A binder for this site on bacterial shikimate kinase faces a mixed chemical problem: it must cover exposed hydrophobic side chains while accommodating the charged residues and backbone groups that lie among them. The structures and binding effects described here all come from computation, and none has been measured.

Target sequence: MNLYQHIVLIGMPGVGKTNIGKLLSKKLNIKHIDIDQCVVINESQTINELMIERGEEAFRNLEKKELSLAIHSKELSIISTGGGTVLDRDNSCLIKDKTYGIHIKSSIEEISKRIDVNTRPLLYNTNKLEALRSLWKVREKLYNNAAKIKINTEGLSLDAAVNKIYSRLSNDK

Starting binder, a 63-residue miniprotein with three helices: QLFFDFDEFLSKEEKKALRKLYKEFLKALLKSGGNKEESAKKFFQELKKYGKKGYEYLLQYYI

Predicted structure:
Amino acid sequence: MNLYQHIVLIGMPGVGKTNIGKLLSKKLNIKHIDIDQCVVINESQTINELMIERGEEAFRNLEKKELSLAIHSKELSIISTGGGTVLDRDNSCLIKDKTYGIHIKSSIEEISKRIDVNTRPLLYNTNKLEALRSLWKVREKLYNNAAKIKINTEGLSLDAAVNKIYSRLSNDK
Amino acid sequence: QLFFDFDEFLSKEEKKALRKLYKEFLKALLKSGGNKEESAKKFFQELKKYGKKGYEYLLQYYI
């Protein structure tokens, strides 16, 4: 398989972008980058700590910088993004224009079971299904507009989801 | 862009107050010896003053 662009994984929080990215990168024998994890490592702080100490805008600017660095790197990679990375118009345009974006989708019910409330306390003691549906109503169009393809992983194991993406990439090449 | 535009529902001042409220909640959760259940109860009680759109605004801004 000949890859000529970075592959960027976008989609709702809890859909499995990081785990899919790790396995896909092994299968393609290329580097995996998680943008939000890069921010955490480089700043030696969690995202919540960054938001408290330096504000949300500072976190989003660091995330944007890491995305740009990854996309402009000469070494091809699988790039996993945060659920909100596409909310920035420049990020969305960069993904759309310079990468092979993949919108990873699953049911809100499956996402609800996997989402980590400990890092997202805004969901604590809430109706998570209603909250995620509200996010989806806004974000669906943004993910679809930035991505080249959409892959539905509902009901699939992690390995099956990765194989579905791999097969789709093989057919498009 | 349009999904962050709650001007009909939330003023610029209300949006700023909501972000401040959430940051204070995060600080309370990270505080050593803090009561996480009490902090969450206080946060969601204050959030109710802004209605459903206040919660939706914070969801899009932070999640």

Each mutant is compared with the reference, meaning the best design so far, which at first is the starting binder.

Q: Is L58T/L59F predicted to be deleterious to binding of the target?

A: Yes, severely. In the reference, both helix 3 leucines rest against target L122, and L59 also meets target A131. The mutant cannot be placed confidently on the target, so its contacts are unknown. A small polar threonine beside a bulkier phenylalanine may spoil the fit around L122, but neither change can be blamed alone.

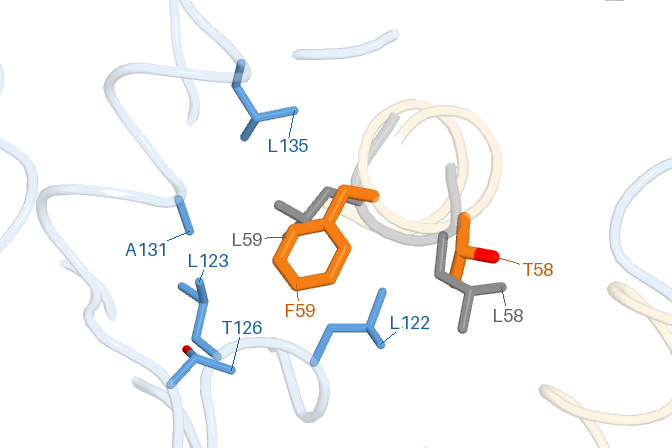
L58T and L59F near target L122, A131 and L135, with old side chains in gray, new ones in orange and target residues in blue. The close-ups each come from a single predicted structure, whose polar contacts are dashed; the description keeps to bonds found in a majority of the models.

Q: Does L26T/Y55D raise, lower or preserve predicted binding?

A: It lowers it sharply. Binder L26, in helix 1, lies against target I52 and P121. Binder Y55, in helix 3, covers target L122, T126 and A131 and hydrogen-bonds to T126 and the L122 backbone. Again, no reliable binding arrangement emerges. Both changes remove nonpolar surface, and aspartate probably adds the cost of burying a charge.

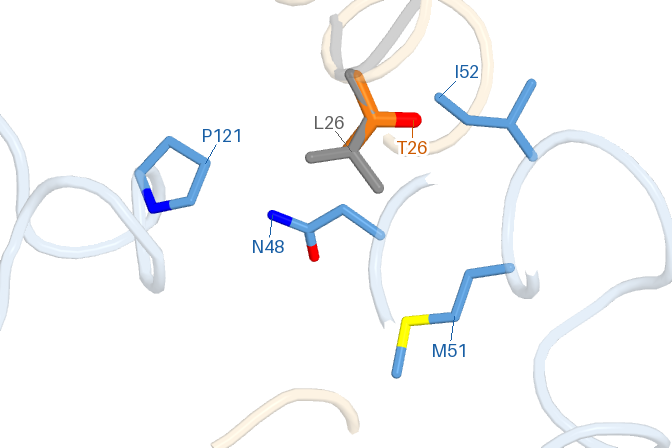
L26T near target N48, I52 and P121, with the mutant laid onto the reference's pose.

Q: Is K23R/F25Y expected to be a stronger binder than the reference?

A: Yes, stronger, and it becomes the reference. Both changes are in helix 1. Where lysine only grazes the target, R23 hydrogen-bonds to the backbone of target M51 and I52. Y25 keeps the ring's contact with target P121 and adds a hydrogen bond to its backbone. These bonds plausibly explain the gain, which comes although binder Y55 loses its packing against target T126.

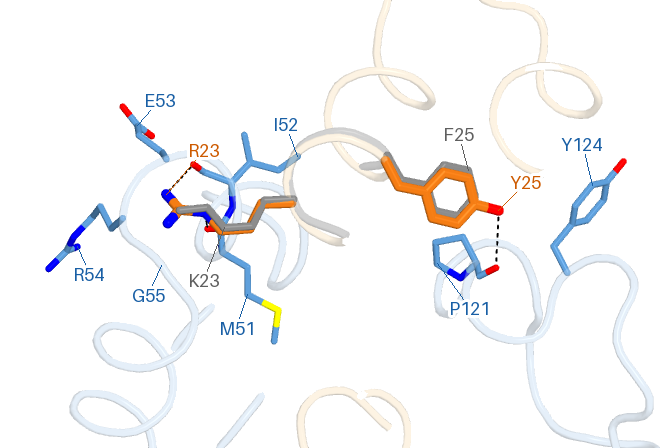
K23R and F25Y with target M51, I52, P121 and Y124.

Q: Is the binder predicted to bind better with Y25I/Q60W?

A: No, worse. I25 still touches target P121 but has no hydroxyl for its backbone. In helix 3, Q60 hydrogen-bonds to target R139 and the L135 backbone. Tryptophan reaches target L87 and keeps the main-chain bond to R139, but gives up glutamine's side-chain bonds, while binder F4 loses contact with L87. The extra bulk seems a poor trade for polar contacts.

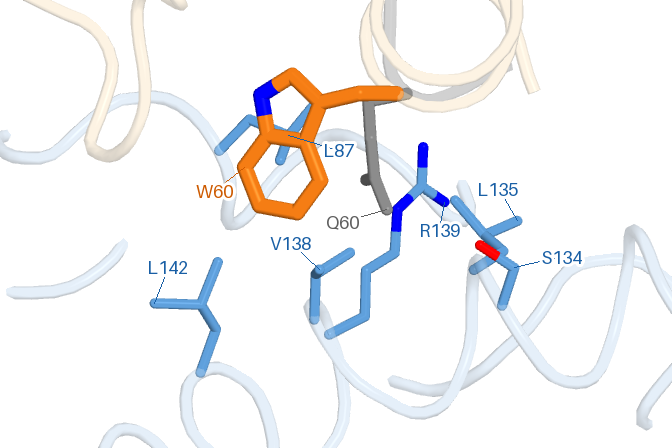
Q60W among target L87, L135, V138 and R139.

Q: Would Y55W/L59Q help or hurt the modelled interaction?

A: Hurt, and badly. W55 lies against target L122 and T126 but lacks tyrosine's hydrogen bond to the L122 backbone. Q59 leaves L122 to touch target L135 and hydrogen-bond to S134 and the A131 backbone. New polar contacts apparently cannot make up for a looser hold on L122.

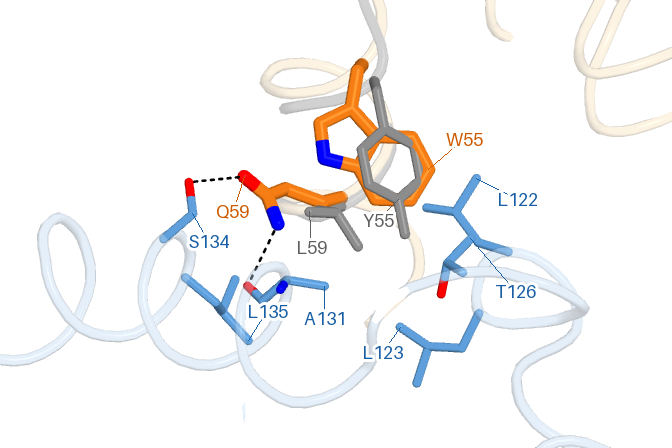
Y55W and L59Q with target L122, T126, A131, S134 and L135.

Q: Is L2K/Q60D deleterious to predicted binding?

A: Yes, it is. L2, in the binder's N-terminal loop, contacts target L87 and D88, whereas lysine hardly reaches L87. D60 forms a salt bridge with target R139, but loses glutamine's packing against target L135 and V138 and its bond to the L135 backbone. The charge pair seems to be worth less than the contacts surrendered at these positions.

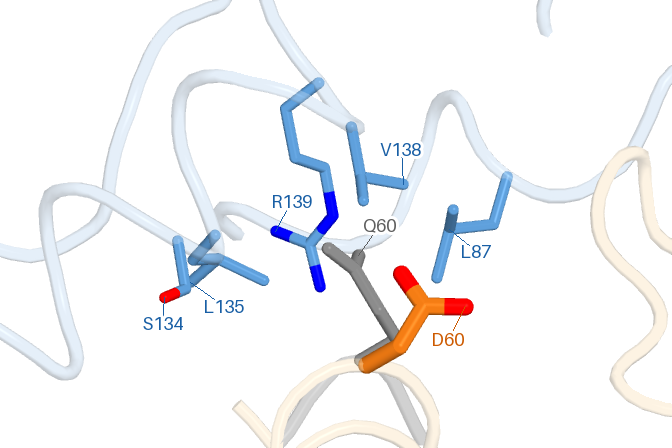
Q60D beside target L135, V138 and R139.

Q: Does K27I/Y61R raise, lower or preserve computed affinity?

A: It roughly preserves it, so the reference stays. In helix 1, isoleucine leans on target I52 just as lysine does. In helix 3, R61 retains tyrosine's contact with target E56 and its main-chain bond to target R60, and adds a salt bridge to E56. Competition from water may leave that bridge with little net value.

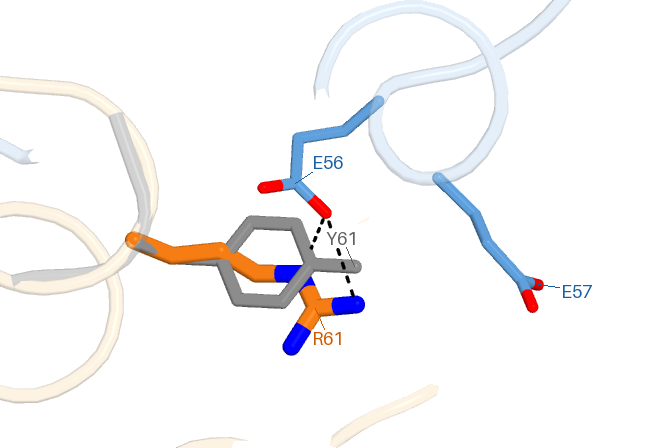
Y61R next to target E56 and E57.

Q: Is F3A/F6E predicted to be a stronger binder than the reference?

A: No, about equivalent, and it is not kept. In the N-terminal loop, F3 touches target L87, R89, S92 and L142. Alanine retains only the L142 contact and the backbone-to-backbone bond with L87. Binder position 6 makes no lasting contact as either residue. The phenyl ring at position 3 therefore appears dispensable.

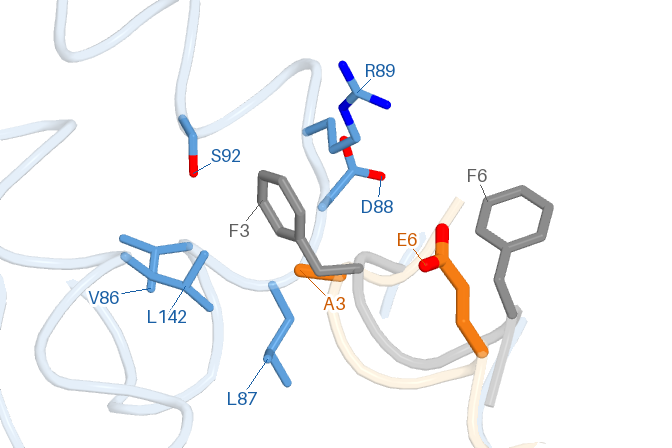
F3A and F6E, shown with target L87, R89, S92 and L142.

Q: Is binding expected to be better with E37D/Y61D?

A: No, far worse. In helix 2, D37 keeps glutamate's hydrogen bond to target Y124, packs against that residue and also bonds to N125. D61 keeps tyrosine's contacts but brings a negative charge close to target E56, and binder Q60 loses its bond to the target L135 backbone. Repulsion is a likely cause, since tyrosine and arginine are both tolerated at position 61.

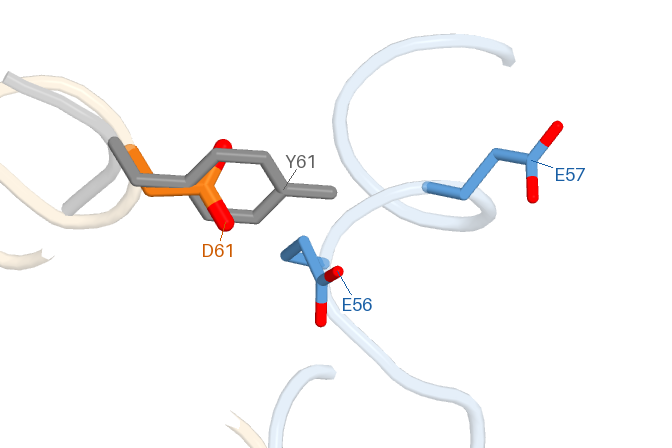
Y61D next to target E56 and E57.

Q: Would F3Q/I63M help or hurt the predicted interaction?

A: Help, and both changes pass into the new reference. Q3 retains most of phenylalanine's contacts while adding hydrogen bonds to target S92 and the V86 backbone. At the binder's C-terminus, M63 keeps isoleucine's contacts with target R120, L122 and L135, extends to P13 and L123, and bonds through its main chain to R139. An amide seems to suit the partly polar patch, and a long flexible chain the hydrophobic one, though their shares of the gain cannot be separated.

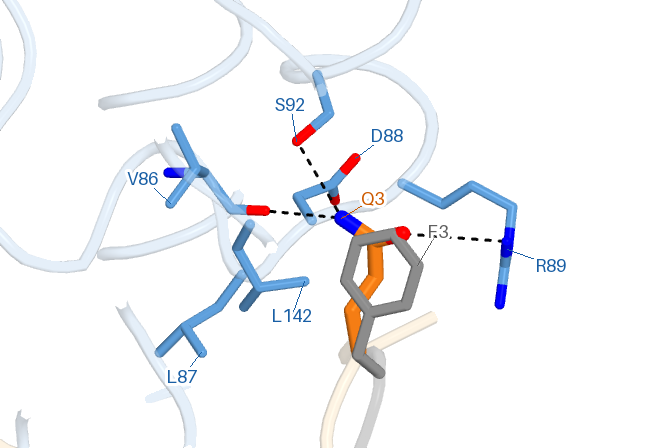
F3Q among target V86, L87, R89, S92 and L142.

Q: Is Y55F/L59F deleterious to modelled binding?

A: Yes, deleterious. F55 still covers target L122 and A131 and adds T126, but without a hydroxyl it cannot bond to the L122 backbone. F59 keeps leucine's contacts and spreads onto target L123, L132 and L135, while binder M63 loses L123. The missing bond, crowding by the larger ring, or both may outweigh the wider contact.

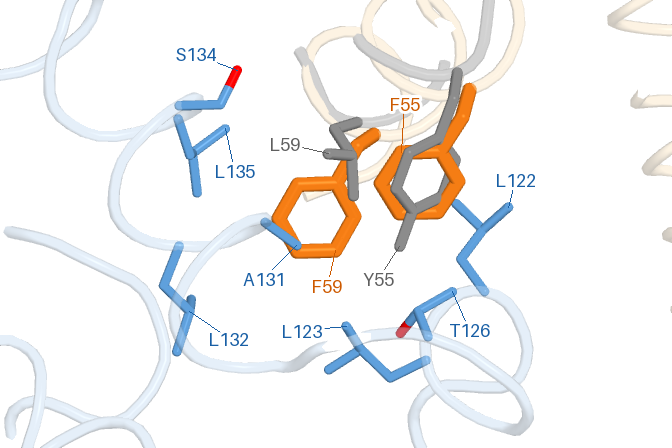
Y55F and L59F with target L122, L123, A131, L132 and L135.

Q: Does L2Q/Y25Q raise, lower or preserve predicted binding?

A: It lowers it. Q2 only brushes target L87, which leucine sits against. Q25 remains on target P121 but loses the hydrogen bond to its backbone, and binder L30 shifts from target I52 to T119. Phenylalanine, isoleucine and glutamine at position 25 all lack that bond, which suggests that tyrosine's reach matters, although each comparison includes a second change.

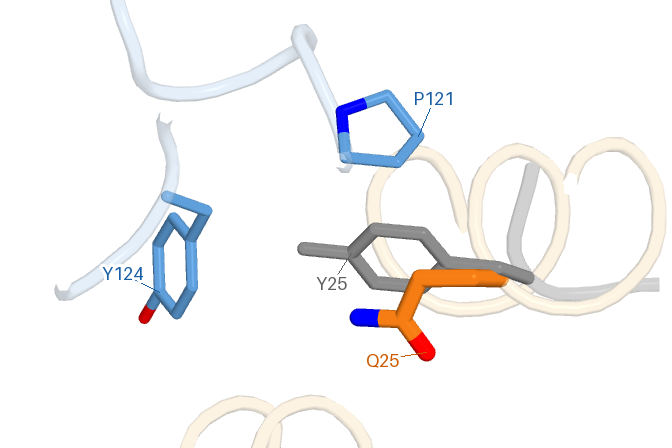
Y25Q beside target P121 and Y124.

Q: Is Y55L/L58A computed to be a stronger binder than the reference?

A: No, much weaker. L55 scarcely meets target L122, forfeiting tyrosine's hydrogen bond there and its contact with target A131. A58 still touches L122, though with a far smaller side chain than leucine, and binder L59 loses L122 altogether. The hydrophobic enclosure around that target leucine appears to open up.

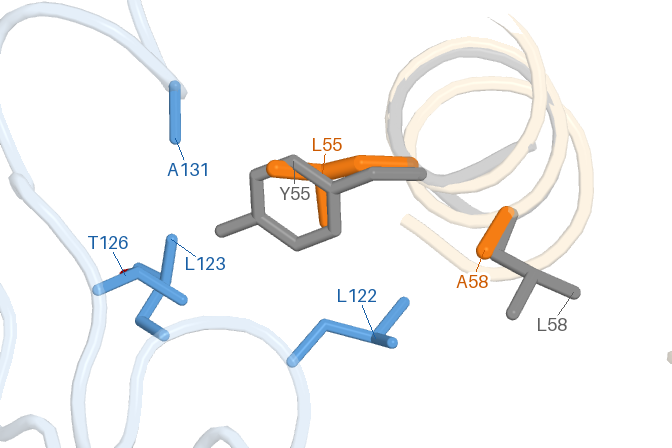
Y55L and L58A near target L122, T126 and A131.

Q: Is the binder expected to bind better with F44L/M63F?

A: No, worse. In helix 2, F44 contacts target L122 and T126, whereas leucine meets N125 instead. F63 keeps much of methionine's packing and gains target L132, but loses L122 and the main-chain bond to target R139. Both changes withdraw contact from L122, which may be their shared cost.

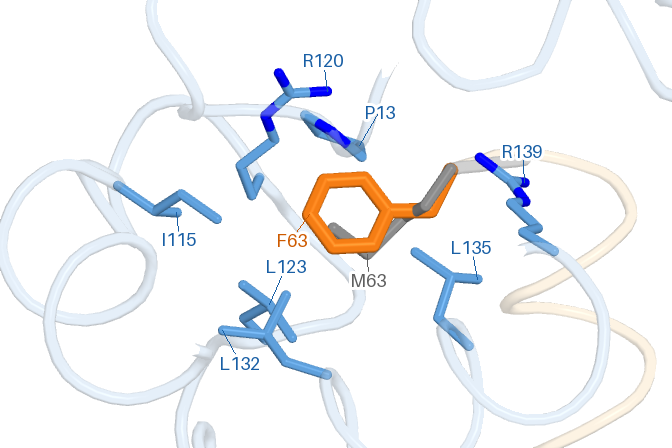
M63F among target P13, R120, L123, L132, L135 and R139.

Q: Would Q3Y/K36R help or hurt the computed interaction?

A: Hurt. Y3 holds on to the backbone pairing with target L87, but loses glutamine's packing and its bonds to target V86 and S92. In helix 2, R36 stays against target Y124 and exchanges lysine's bond to N118 for one to the V117 backbone. Position 3 gives up more, making it the likelier cause.

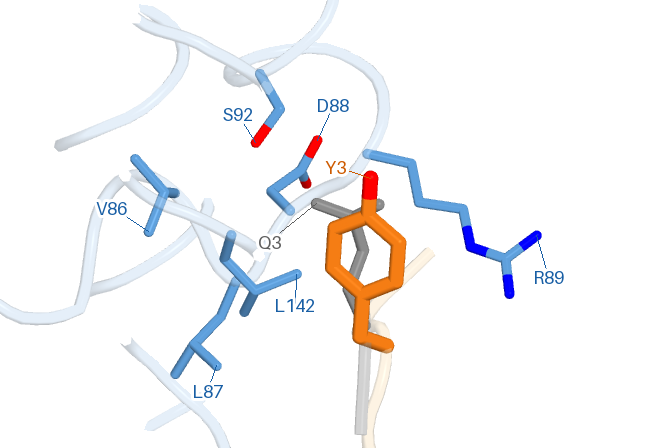
Q3Y with target V86, L87, R89 and S92.

Q: Is Q3F/Y62N predicted to be deleterious to binding?

A: Yes, and the reference stands. F3 touches target R89 and L142 but makes none of glutamine's hydrogen bonds, here not even the backbone pairing with target L87. In helix 3, N62 keeps tyrosine's contact with target E56 but loses M51. The result fits a preference for glutamine at position 3, though the lost aromatic contact may contribute too.

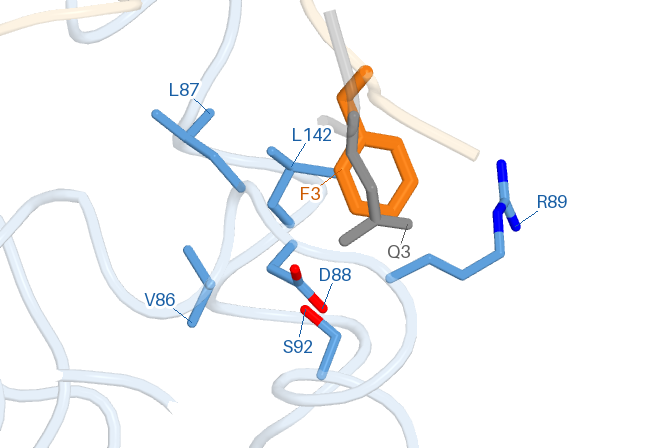
Q3F with target L87, R89, S92 and L142.

Q: Which design is best overall?

A: The one carrying F3Q/K23R/F25Y/I63M, which is predicted to bind far better than the starting binder and has a confidently modelled interface.

Its sequence: QLQFDFDEFLSKEEKKALRKLYREYLKALLKSGGNKEESAKKFFQELKKYGKKGYEYLLQYYM

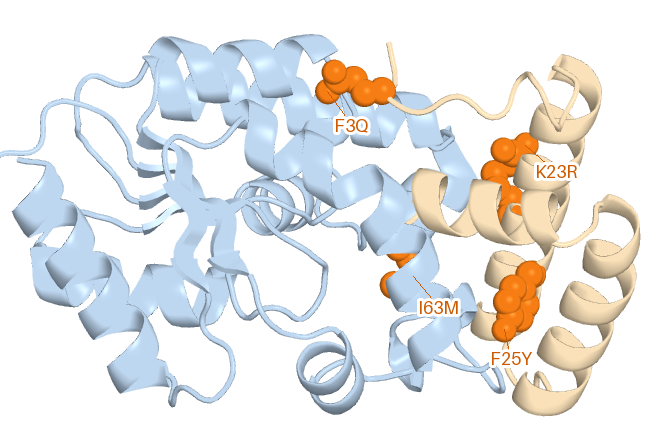
The whole final complex, with the target in pale blue, the binder in pale orange and the side chains that differ from the start as orange spheres.

Q: What does this target want from a binder?

A: Above all, the predictions favor a close hydrophobic fit around target L122, supplied by binder Y22, F43, F44, Y55, L58, L59 and the flexible M63. Alongside it, helix 1 leucines cover target I52 and P121, and binder L2 and F4 cover target L87.

They also favor side chains that pack and hydrogen-bond at once: tyrosines at binder positions 25 and 55 for the backbone of target P121 and L122, glutamine at 3 for target V86 and S92, and glutamine at 60 for target S134, L135 and R139. Because the changes come in pairs, these individual preferences are inferences. The case for binder R23 is especially uncertain, as its hydrogen bonds do not appear in the final interface.

The predictions argue against small or polar replacements around target L122, larger rings at binder positions 55, 59, 60 and 63, and an acidic residue at binder position 61, facing target E56. An added salt bridge or a broader contact does not by itself ensure better predicted binding, particularly when it displaces packing or a hydrogen bond to the target's backbone.